# A minibinder against a Paenibacillus ribosomal-protein-alanine N-acetyltransferase

Target sequence: MIELVLMNHEQYEAFRDQSAADYAAEKVAAGTWDAVDAERLATESFAKYLPQGKDTPGAYIYNIVDTAKQQIIGYIWLQISDAPAGKQAFLYDILIYEPYQGKGYGQATMKALDQVAIEEGAVKIGLHVFGHNLKALHVYEKAGYQITDYQMSKTLTL

Starting binder sequence: RKSILFAGLSVPRSLEEAENAYQRMLRSYAADQGIAPEDVEELDESKMTAFQKMYYFLYQDALAQQ

A model of the two together, with the target as the first chain:
């Protein structure tokens, strides 16, 4: 059984520090940021994303917990906001840690996400998945998500 | 172990992708305000949905090196 449990202060701080480091590394690898500046820029970005830390209005940052084994197997960052049609949730990030991948946790996690979003009054959940991430796409489609948009490009060779 | 912030989100890989996503965000924001996108004078973060904020901040990150 999967439960989503809000991070405490110490867990949040570790999440933020690790996530900023990973984000910096991704931007360097993509060529968007110089390695010299990347950690500072990522820290500044998280100060914008979560200006009040774990208490930022609309931010819900959960541990994913296997309750039978009492193990934390990953995390979810969900944002909930008001919109004309009602409260909307958007999945900013989800990670099942590598030792727990491919073990059937995906669908149970997605069901638990639905429950917490409903409890917070959201009328829908949105997300974005990279086109190359077919495993995540399969998990989301099986969980009832529908594709709303495609973003596509073609490199021209002249 | 790797945590990828916005890995399930549209993380732009170039300034062009960031600008395209920003324009989609702008249209969404203007529609919520009941106005045309060209009539948006200043963006107000307090009026943004989570979707709109994501692309707004990702665009700012794409510009941040300079």
């Amino acid at each position: 059984m999967i439960e989503l449990v809000l991070m405490n202060h110490e867990q949040y701080e570790a999440f933020r520090d690790q996530s900023a480091a990973d984000y910096a590394a991704e931007k360097v690898a993509a060529g968007t940021w110089d390695a010299v500046d990347a950690e500072r820029l990522a820290t500044e970005s998280f100060a914008k994303y979560l200006p009040q830390g774990k208490d930022t209005p609309g931010a819900y940052i959960y541990n994913i917990v296997d309750t039978a084994k009492q193990q934390i197997i990953g995390y979810i960052w969900l944002q909930i906001s008001d919109a004309p049609a009602g409260k909307q949730a958007f999945l900013y990030d989800i990670l099942i840690y590598e030792p727990y991948q491919g073990k059937g946790y995906g669908q149970a996690t997605m069901k638990a996400l639905d429950q917490v979003a409903i409890e917070e009054g959201a009328v829908k959940i949105g997300l974005h998945v990279f086109g190359h991430n077919l495993k995540a796409l399969h998990v989301y489609e099986k969980a009832g998500y529908q594709i709303t948009d495609y973003q596509m490009s073609k490199t021209l060779t002249l | 172990r790797k945590s990828i912030l916005f890995a399930g989100l549209s993380v732009p890989r170039s300034l062009e992708e960031a600008e395209n996503a920003y324009q989609r965000m702008l249209r969404s924001y203007a529609a919520d305000q009941g106005i045309a996108p060209e009539d948006v004078e200043e963006l107000d973060e307090s009026k943004m949905t989570a979707f709109q904020k994501m692309y707004y901040f990702l665009y700012q990150d794409a510009l941040a090196q300079q």

The target, a ribosomal-protein-alanine N-acetyltransferase from Paenibacillus, offers a site built from strands, helices and loops, rich in aromatic side chains. The 66-residue binder meets it with an N-terminal loop and two helices. In the starting model, the loop runs past target Tyr23 and Tyr92 and hydrogen-bonds to His128. Helix 2 lies across target Phe90 and Tyr92 and continues toward Tyr49 and Trp33.

All structures and binding effects here are computed, and none has been tested by experiment. Each trial mutates the best design so far, called the reference, and is compared with it.

## The N-terminal loop and accompanying helix positions

Trial 1 makes A7Y in the loop, where binder Ala7 only grazes target Tyr92, Asp93 and Phe130. Placed in the reference, the mutation leaves predicted binding about where it was, and it is not kept. The tyrosine merely brushes target Tyr92, Asp93 and His128. Binder Val11 gains target Lys27, while Leu5 and Phe6 lose target Phe46 and Tyr49, respectively, so gains and losses may cancel.

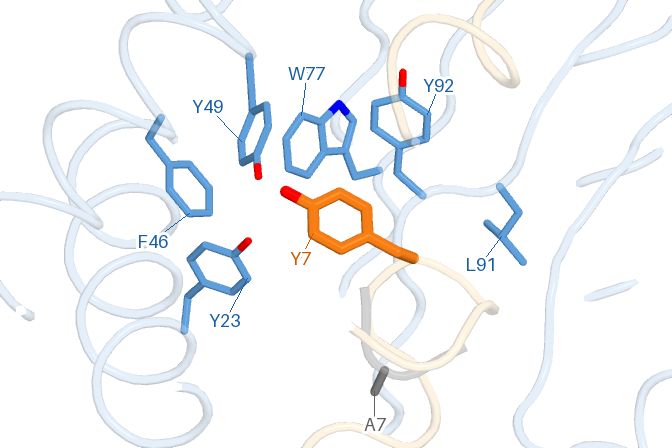
A7Y near target Tyr23, Trp77 and Tyr92, with the old side chain gray, the new one orange and target residues blue. Only one of the repeated predictions is pictured each time, with dashes for its possible hydrogen bonds; a bond that most other predictions lack is treated as absent in the text.

Trial 2 pairs K2F with E17D. Binder Lys2 lightly touches target Asp22 and Leu95, and Glu17, in helix 1, has no lasting partner. The variant is expected to bind about as well as the reference, which stands. The pose shifts, and the new phenylalanine rests against target Ile94, Lys135 and Val139, while binder Phe6 leaves target Tyr49. The added nonpolar contact seems to bring no net benefit.

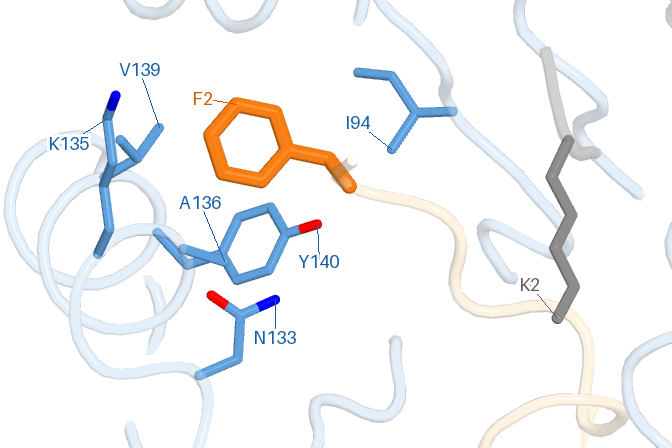
K2F with target Ile94, Lys135, Val139 and Tyr140.

Trial 3 combines G8T and Q65K. Binder Gly8 shares a backbone-to-backbone hydrogen bond with target His128, and Gln65, at the end of helix 2, skims target Thr32, Trp33 and Leu41. The pair is predicted to reduce affinity and is dropped. The variant cannot be placed reliably. A branched threonine may disturb a backbone shape that glycine allows, but the lysine could also be responsible.

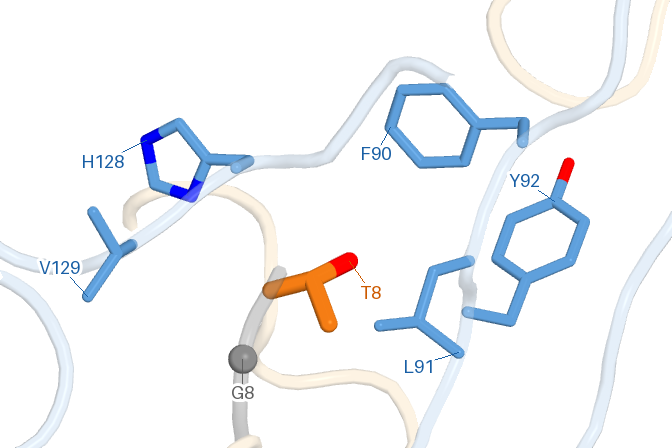
G8T with target Phe90, Tyr92 and His128.

Trial 4 introduces I4S and A21F. Binder Ile4 has marginal contact with target Tyr75 and Asp93, and Ala21, in helix 1, has no steady contact. The result is a predicted affinity gain, and the variant becomes the reference. In a shifted pose, the serine hydrogen-bonds to the backbone of target Ile94 and lies against Leu95, while the phenylalanine meets target His128. Binder Ser3 and Val11 gain target Gln101 and Lys27, although binder Leu5 and Phe6 lose target Phe46 and Tyr49. A small polar anchor and a new aromatic contact could both help, and their shares cannot be separated.

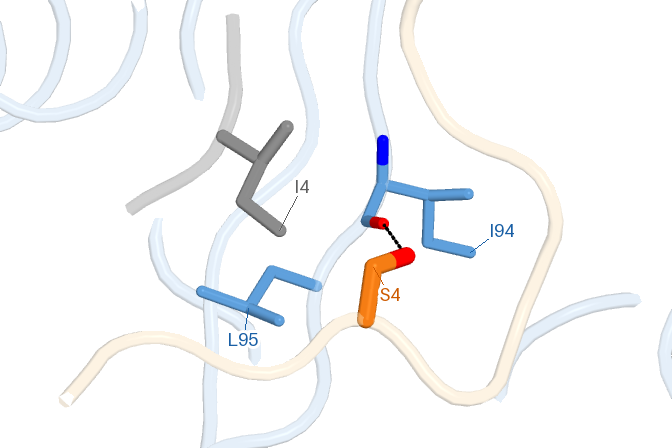
I4S with target Ile94 and Leu95.

## Along the two helices

Trial 5 makes A50L at the start of helix 2. Binder Ala50 sits against target Gln79, with its backbone hydrogen-bonded to target Ser81 and Tyr92. The mutation shifts predicted binding very unfavorably, so alanine stays. No dependable pose emerges. Backbone hydrogen bonds require a close approach, which probably leaves too little room for leucine.

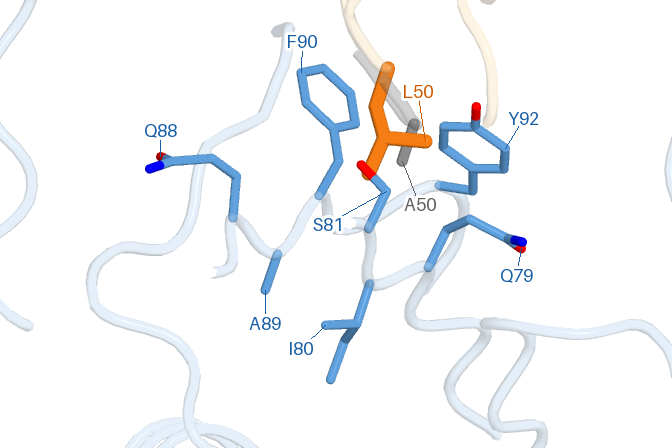
A50L with target Gln79, Ser81, Phe90 and Tyr92.

Trial 6 makes E17R, reversing the charge of a binder residue that now just reaches target Phe130. The variant is expected to bind far worse and is discarded. Its position on the target is uncertain, and the faint original contact does not explain so large a loss. Charge or bulk may matter, since the smaller, still acidic aspartate is tolerated in trial 2.

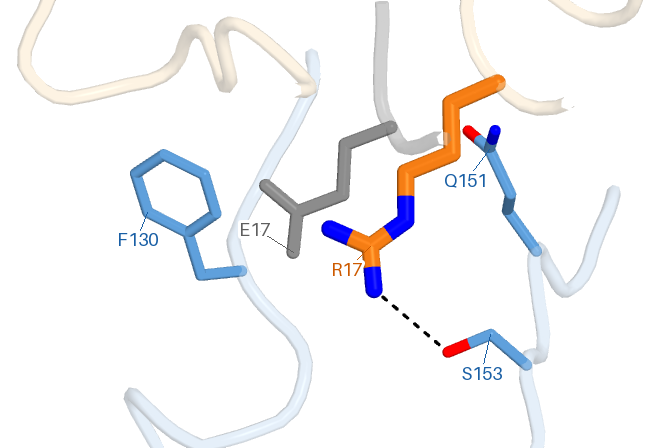
E17R with target Phe130, Gln151 and Ser153.

Trial 7 joins T49L to D61Q. Binder Thr49, just before helix 2, leans on target Ala83. Binder Asp61 hydrogen-bonds to target Tyr23, Ser45 and Tyr49, forms a salt bridge with Lys48, and nestles against Tyr23 and Trp33, with a backbone hydrogen bond to the latter. The pair is predicted to reduce affinity greatly and is not kept. The model finds no trustworthy arrangement. Neutral glutamine would forfeit the salt bridge and accept hydrogen bonds less strongly, a plausible cause, though T49L may contribute.

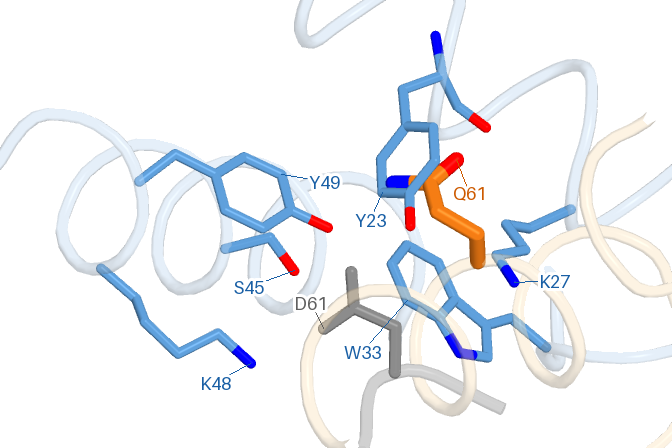
D61Q with target Tyr23, Trp33, Ser45, Lys48 and Tyr49.

Trial 8 makes A50T, again replacing the binder alanine beside target Gln79, Ser81 and Tyr92. The variant shows a large predicted affinity loss, and the reference stands. Its pose is unresolved. Threonine is smaller and more polar than leucine, yet both fare badly, which suggests that little beyond a methyl group fits here.

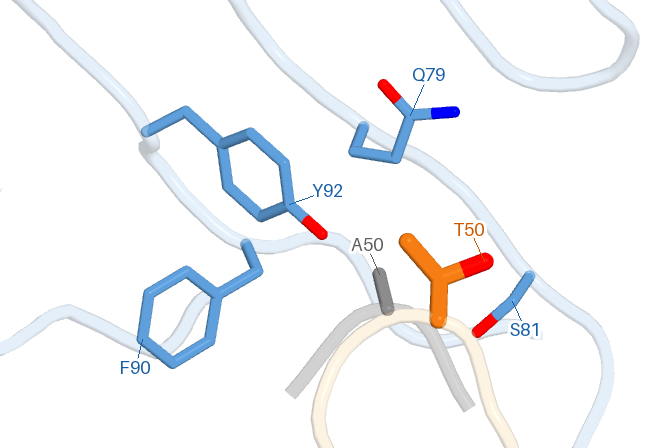
A50T with target Gln79, Ser81, Phe90 and Tyr92.

Trial 9 combines P12A in the loop with F51I in helix 2. Binder Pro12 grazes target Lys27 and Phe130, and Phe51 rests on target Phe90. Together the mutations shift predicted binding unfavorably, and neither is kept. The alanine gains a backbone hydrogen bond to target Thr32, and the isoleucine still meets Phe90. However, binder Ser3 loses its bond to target Gln101, and binder Ser10 and Leu58 lose their packing against target His128 and Tyr23. Removing proline may loosen the loop, though its effect is not isolated.

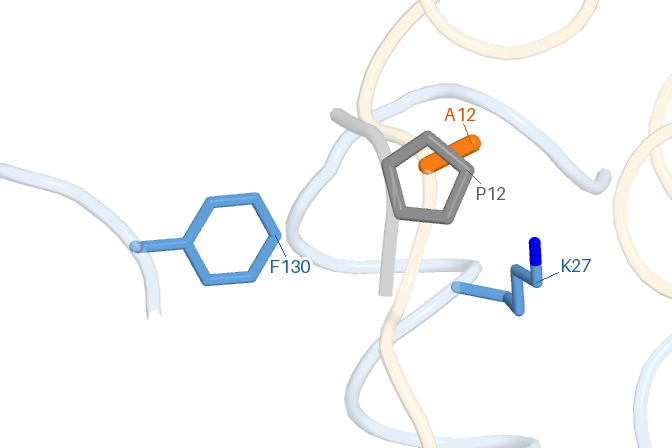
P12A with target Lys27 and Phe130.

Trial 10 places Y55W and Q65F in helix 2. Binder Tyr55 lies against target His128, and Gln65 now lies against target Trp33. The variant is expected to bind worse and is set aside. Both new rings keep those partners, the phenylalanine adds target Thr32, and binder Phe6 reaches target Tyr140. Binder Gln60, however, loses its hydrogen bond to target Lys48. The extra aromatic surface may not repay that loss or the cost of fitting larger rings.

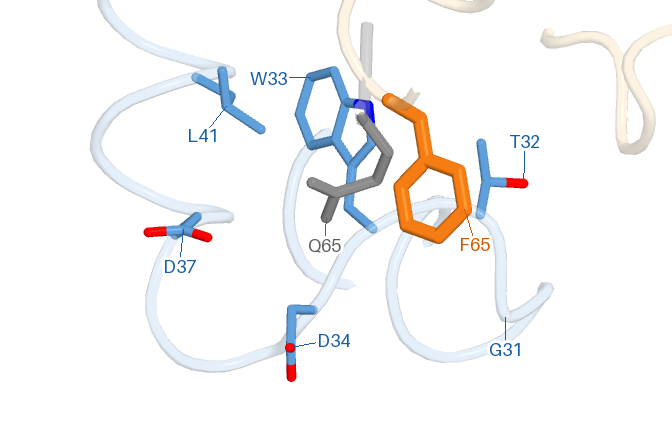
Q65F with target Thr32, Trp33 and Leu41.

## Lysines in the loop and helix 2

Trial 11 makes K2E. In the current pose, binder Lys2 forms salt bridges with target Asp22 and Asp93, hydrogen-bonds to Tyr75 and lies along Asp22 and Leu95. The charge reversal is predicted to roughly preserve affinity, and the reference is unchanged. The glutamate finds no stable partner, and binder Ser3 loses its bond to target Gln101. As K2F also suggests, this position seems to contribute little, perhaps because salt bridges at a mobile chain end compete with water.

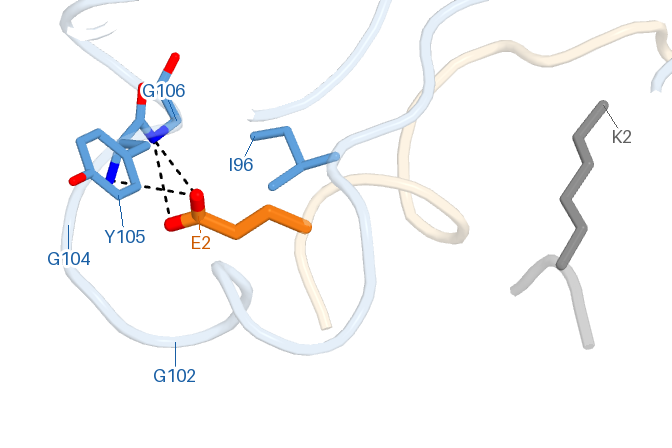
K2E with target Ile96, Gly102, Tyr105 and Gly106.

Trial 12 makes K53D in helix 2, where binder Lys53 has only a glancing contact with target Tyr92. A large predicted affinity loss follows, and lysine is retained. The variant has no well-defined placement, and direct contacts do not account for the result. The lysine may instead support the helix or the local balance of charge.

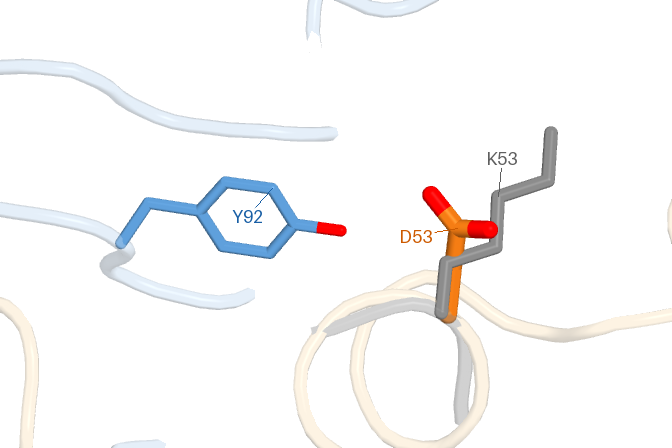
K53D with target Tyr92.

## The target's strands and the Trp33 edge

Trial 13 makes F51E, replacing the binder ring that rests on target Phe90. The mutation shifts predicted binding favorably and is carried into the reference. Glutamate also lies against Phe90, so the contacts do not explain the gain. Its methylene groups may supply enough packing while its carboxylate faces water, an option that neither phenylalanine nor isoleucine has.

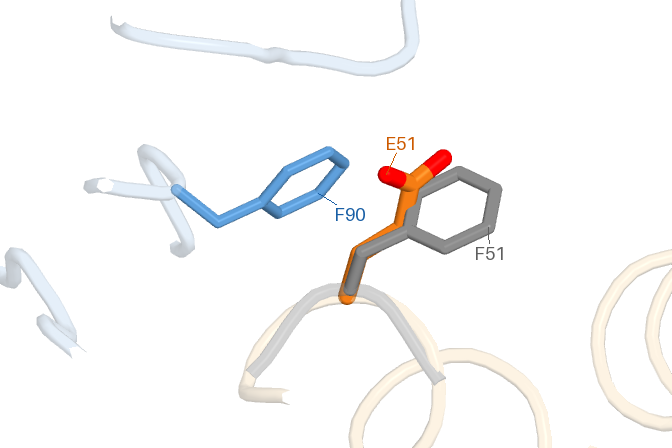
F51E with target Phe90.

Trial 14 pairs L9H with E17F. Binder Leu9 brushes target Tyr92 and Asp93, and Glu17 now sits against target Phe130. The variant is expected to bind far worse and is dropped. The pose moves, leaving the histidine at the fringe of target His132 and the phenylalanine on target Gln151. Binder Val11 trades target Tyr23 and Lys27 for Phe130, which binder Phe21 loses. Binder Leu58 gains target His128, and Asp61 forms a salt bridge with target Lys27. Either mutation could drive this rearrangement, though E17R also hints that position 17 favors an acid.

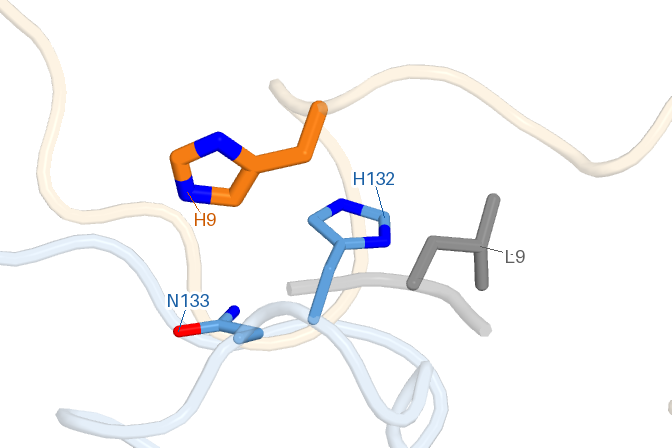
L9H with target His132 and Asn133.

Trial 15 makes Q65G, removing a binder side chain that lies against target Trp33 and Leu41. The mutation is predicted to enhance affinity, and the variant becomes the reference. Glycine only skims target Thr32, Trp33 and Leu41, while binder Arg13, back in the loop, gains a hydrogen bond and packing with target His132. Less bulk at the helix end may let the binder settle better, consistent with the poorer double mutants carrying lysine or phenylalanine here.

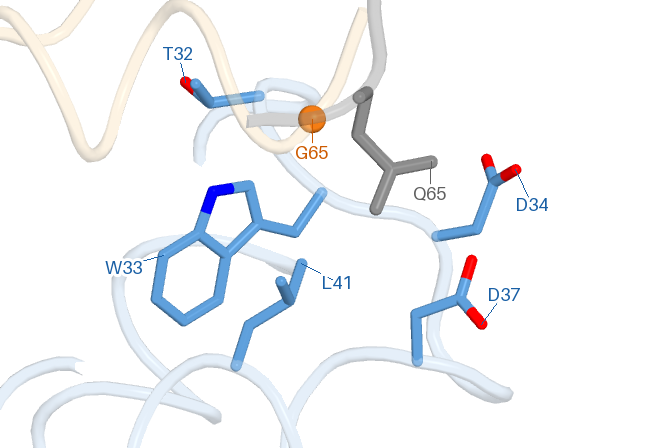
Q65G with target Thr32, Trp33 and Leu41.

Trial 16 makes L9R. Binder Leu9 now pairs its backbone with that of target Tyr92 and leans on Asp93. The outcome is approximate parity in predicted affinity, so leucine stays. Arginine reaches across target Tyr23, Trp77, Tyr92 and Asp93, with a backbone hydrogen bond to Asp93. In exchange, binder Ser4 and Phe6 lose hydrogen bonds to target Ile94 and Tyr140, and Val11 leaves target Lys27. The local gain appears to be spent elsewhere along the loop.

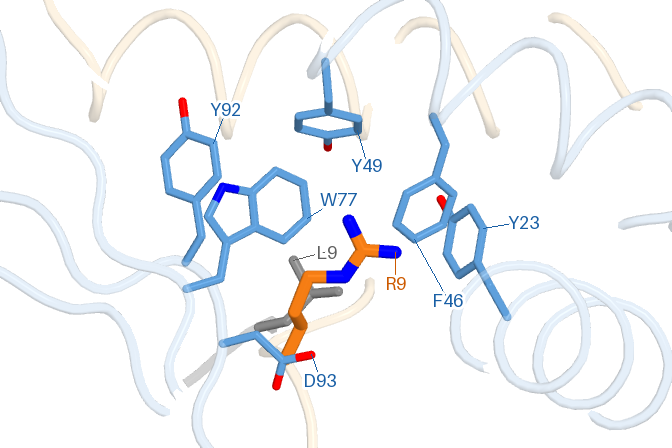
L9R with target Tyr23, Trp77, Tyr92 and Asp93.

## The whole interface

The best design is the trial 15 variant, carrying I4S, A21F, F51E and Q65G. It is predicted to bind far better than the starting design, and its interface is modeled with confidence.

Final binder sequence: RKSSLFAGLSVPRSLEEAENFYQRMLRSYAADQGIAPEDVEELDESKMTAEQKMYYFLYQDALAGQ

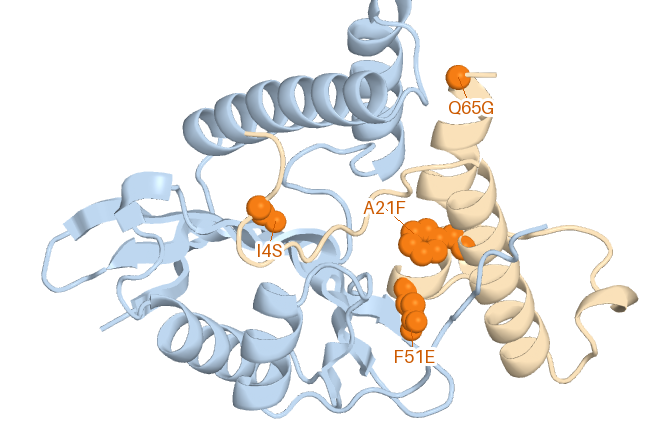
The final complex, with the target pale blue, the binder pale orange and side chains that differ from the start as orange spheres.

The predictions favor a helix 2 held at two points. Binder Ala50 allows a close backbone approach to target Ser81 and Tyr92, and binder Asp61 offers a carboxylate to target Tyr23, Ser45, Lys48 and Tyr49. Between them, nonpolar binder Met54, Phe57 and Leu58 cover the target's aromatic rings, although no trial varies them. Glutamate is favored at binder position 51 and glycine at 65.

The models also favor a small hydrogen-bonding residue at binder position 4, beside target Ile94, together with an aromatic ring at 21, against target His128 and Phe130. An acid at binder position 17 and lysine at 53 are best retained, whereas positions 2, 7 and 9 accept some substitutions without net gain. The predictions argue against enlarging Ala50, reversing the charge at 17 or 53 and, less certainly, neutralizing Asp61, replacing Gly8 or Pro12, or adding bulk at 65.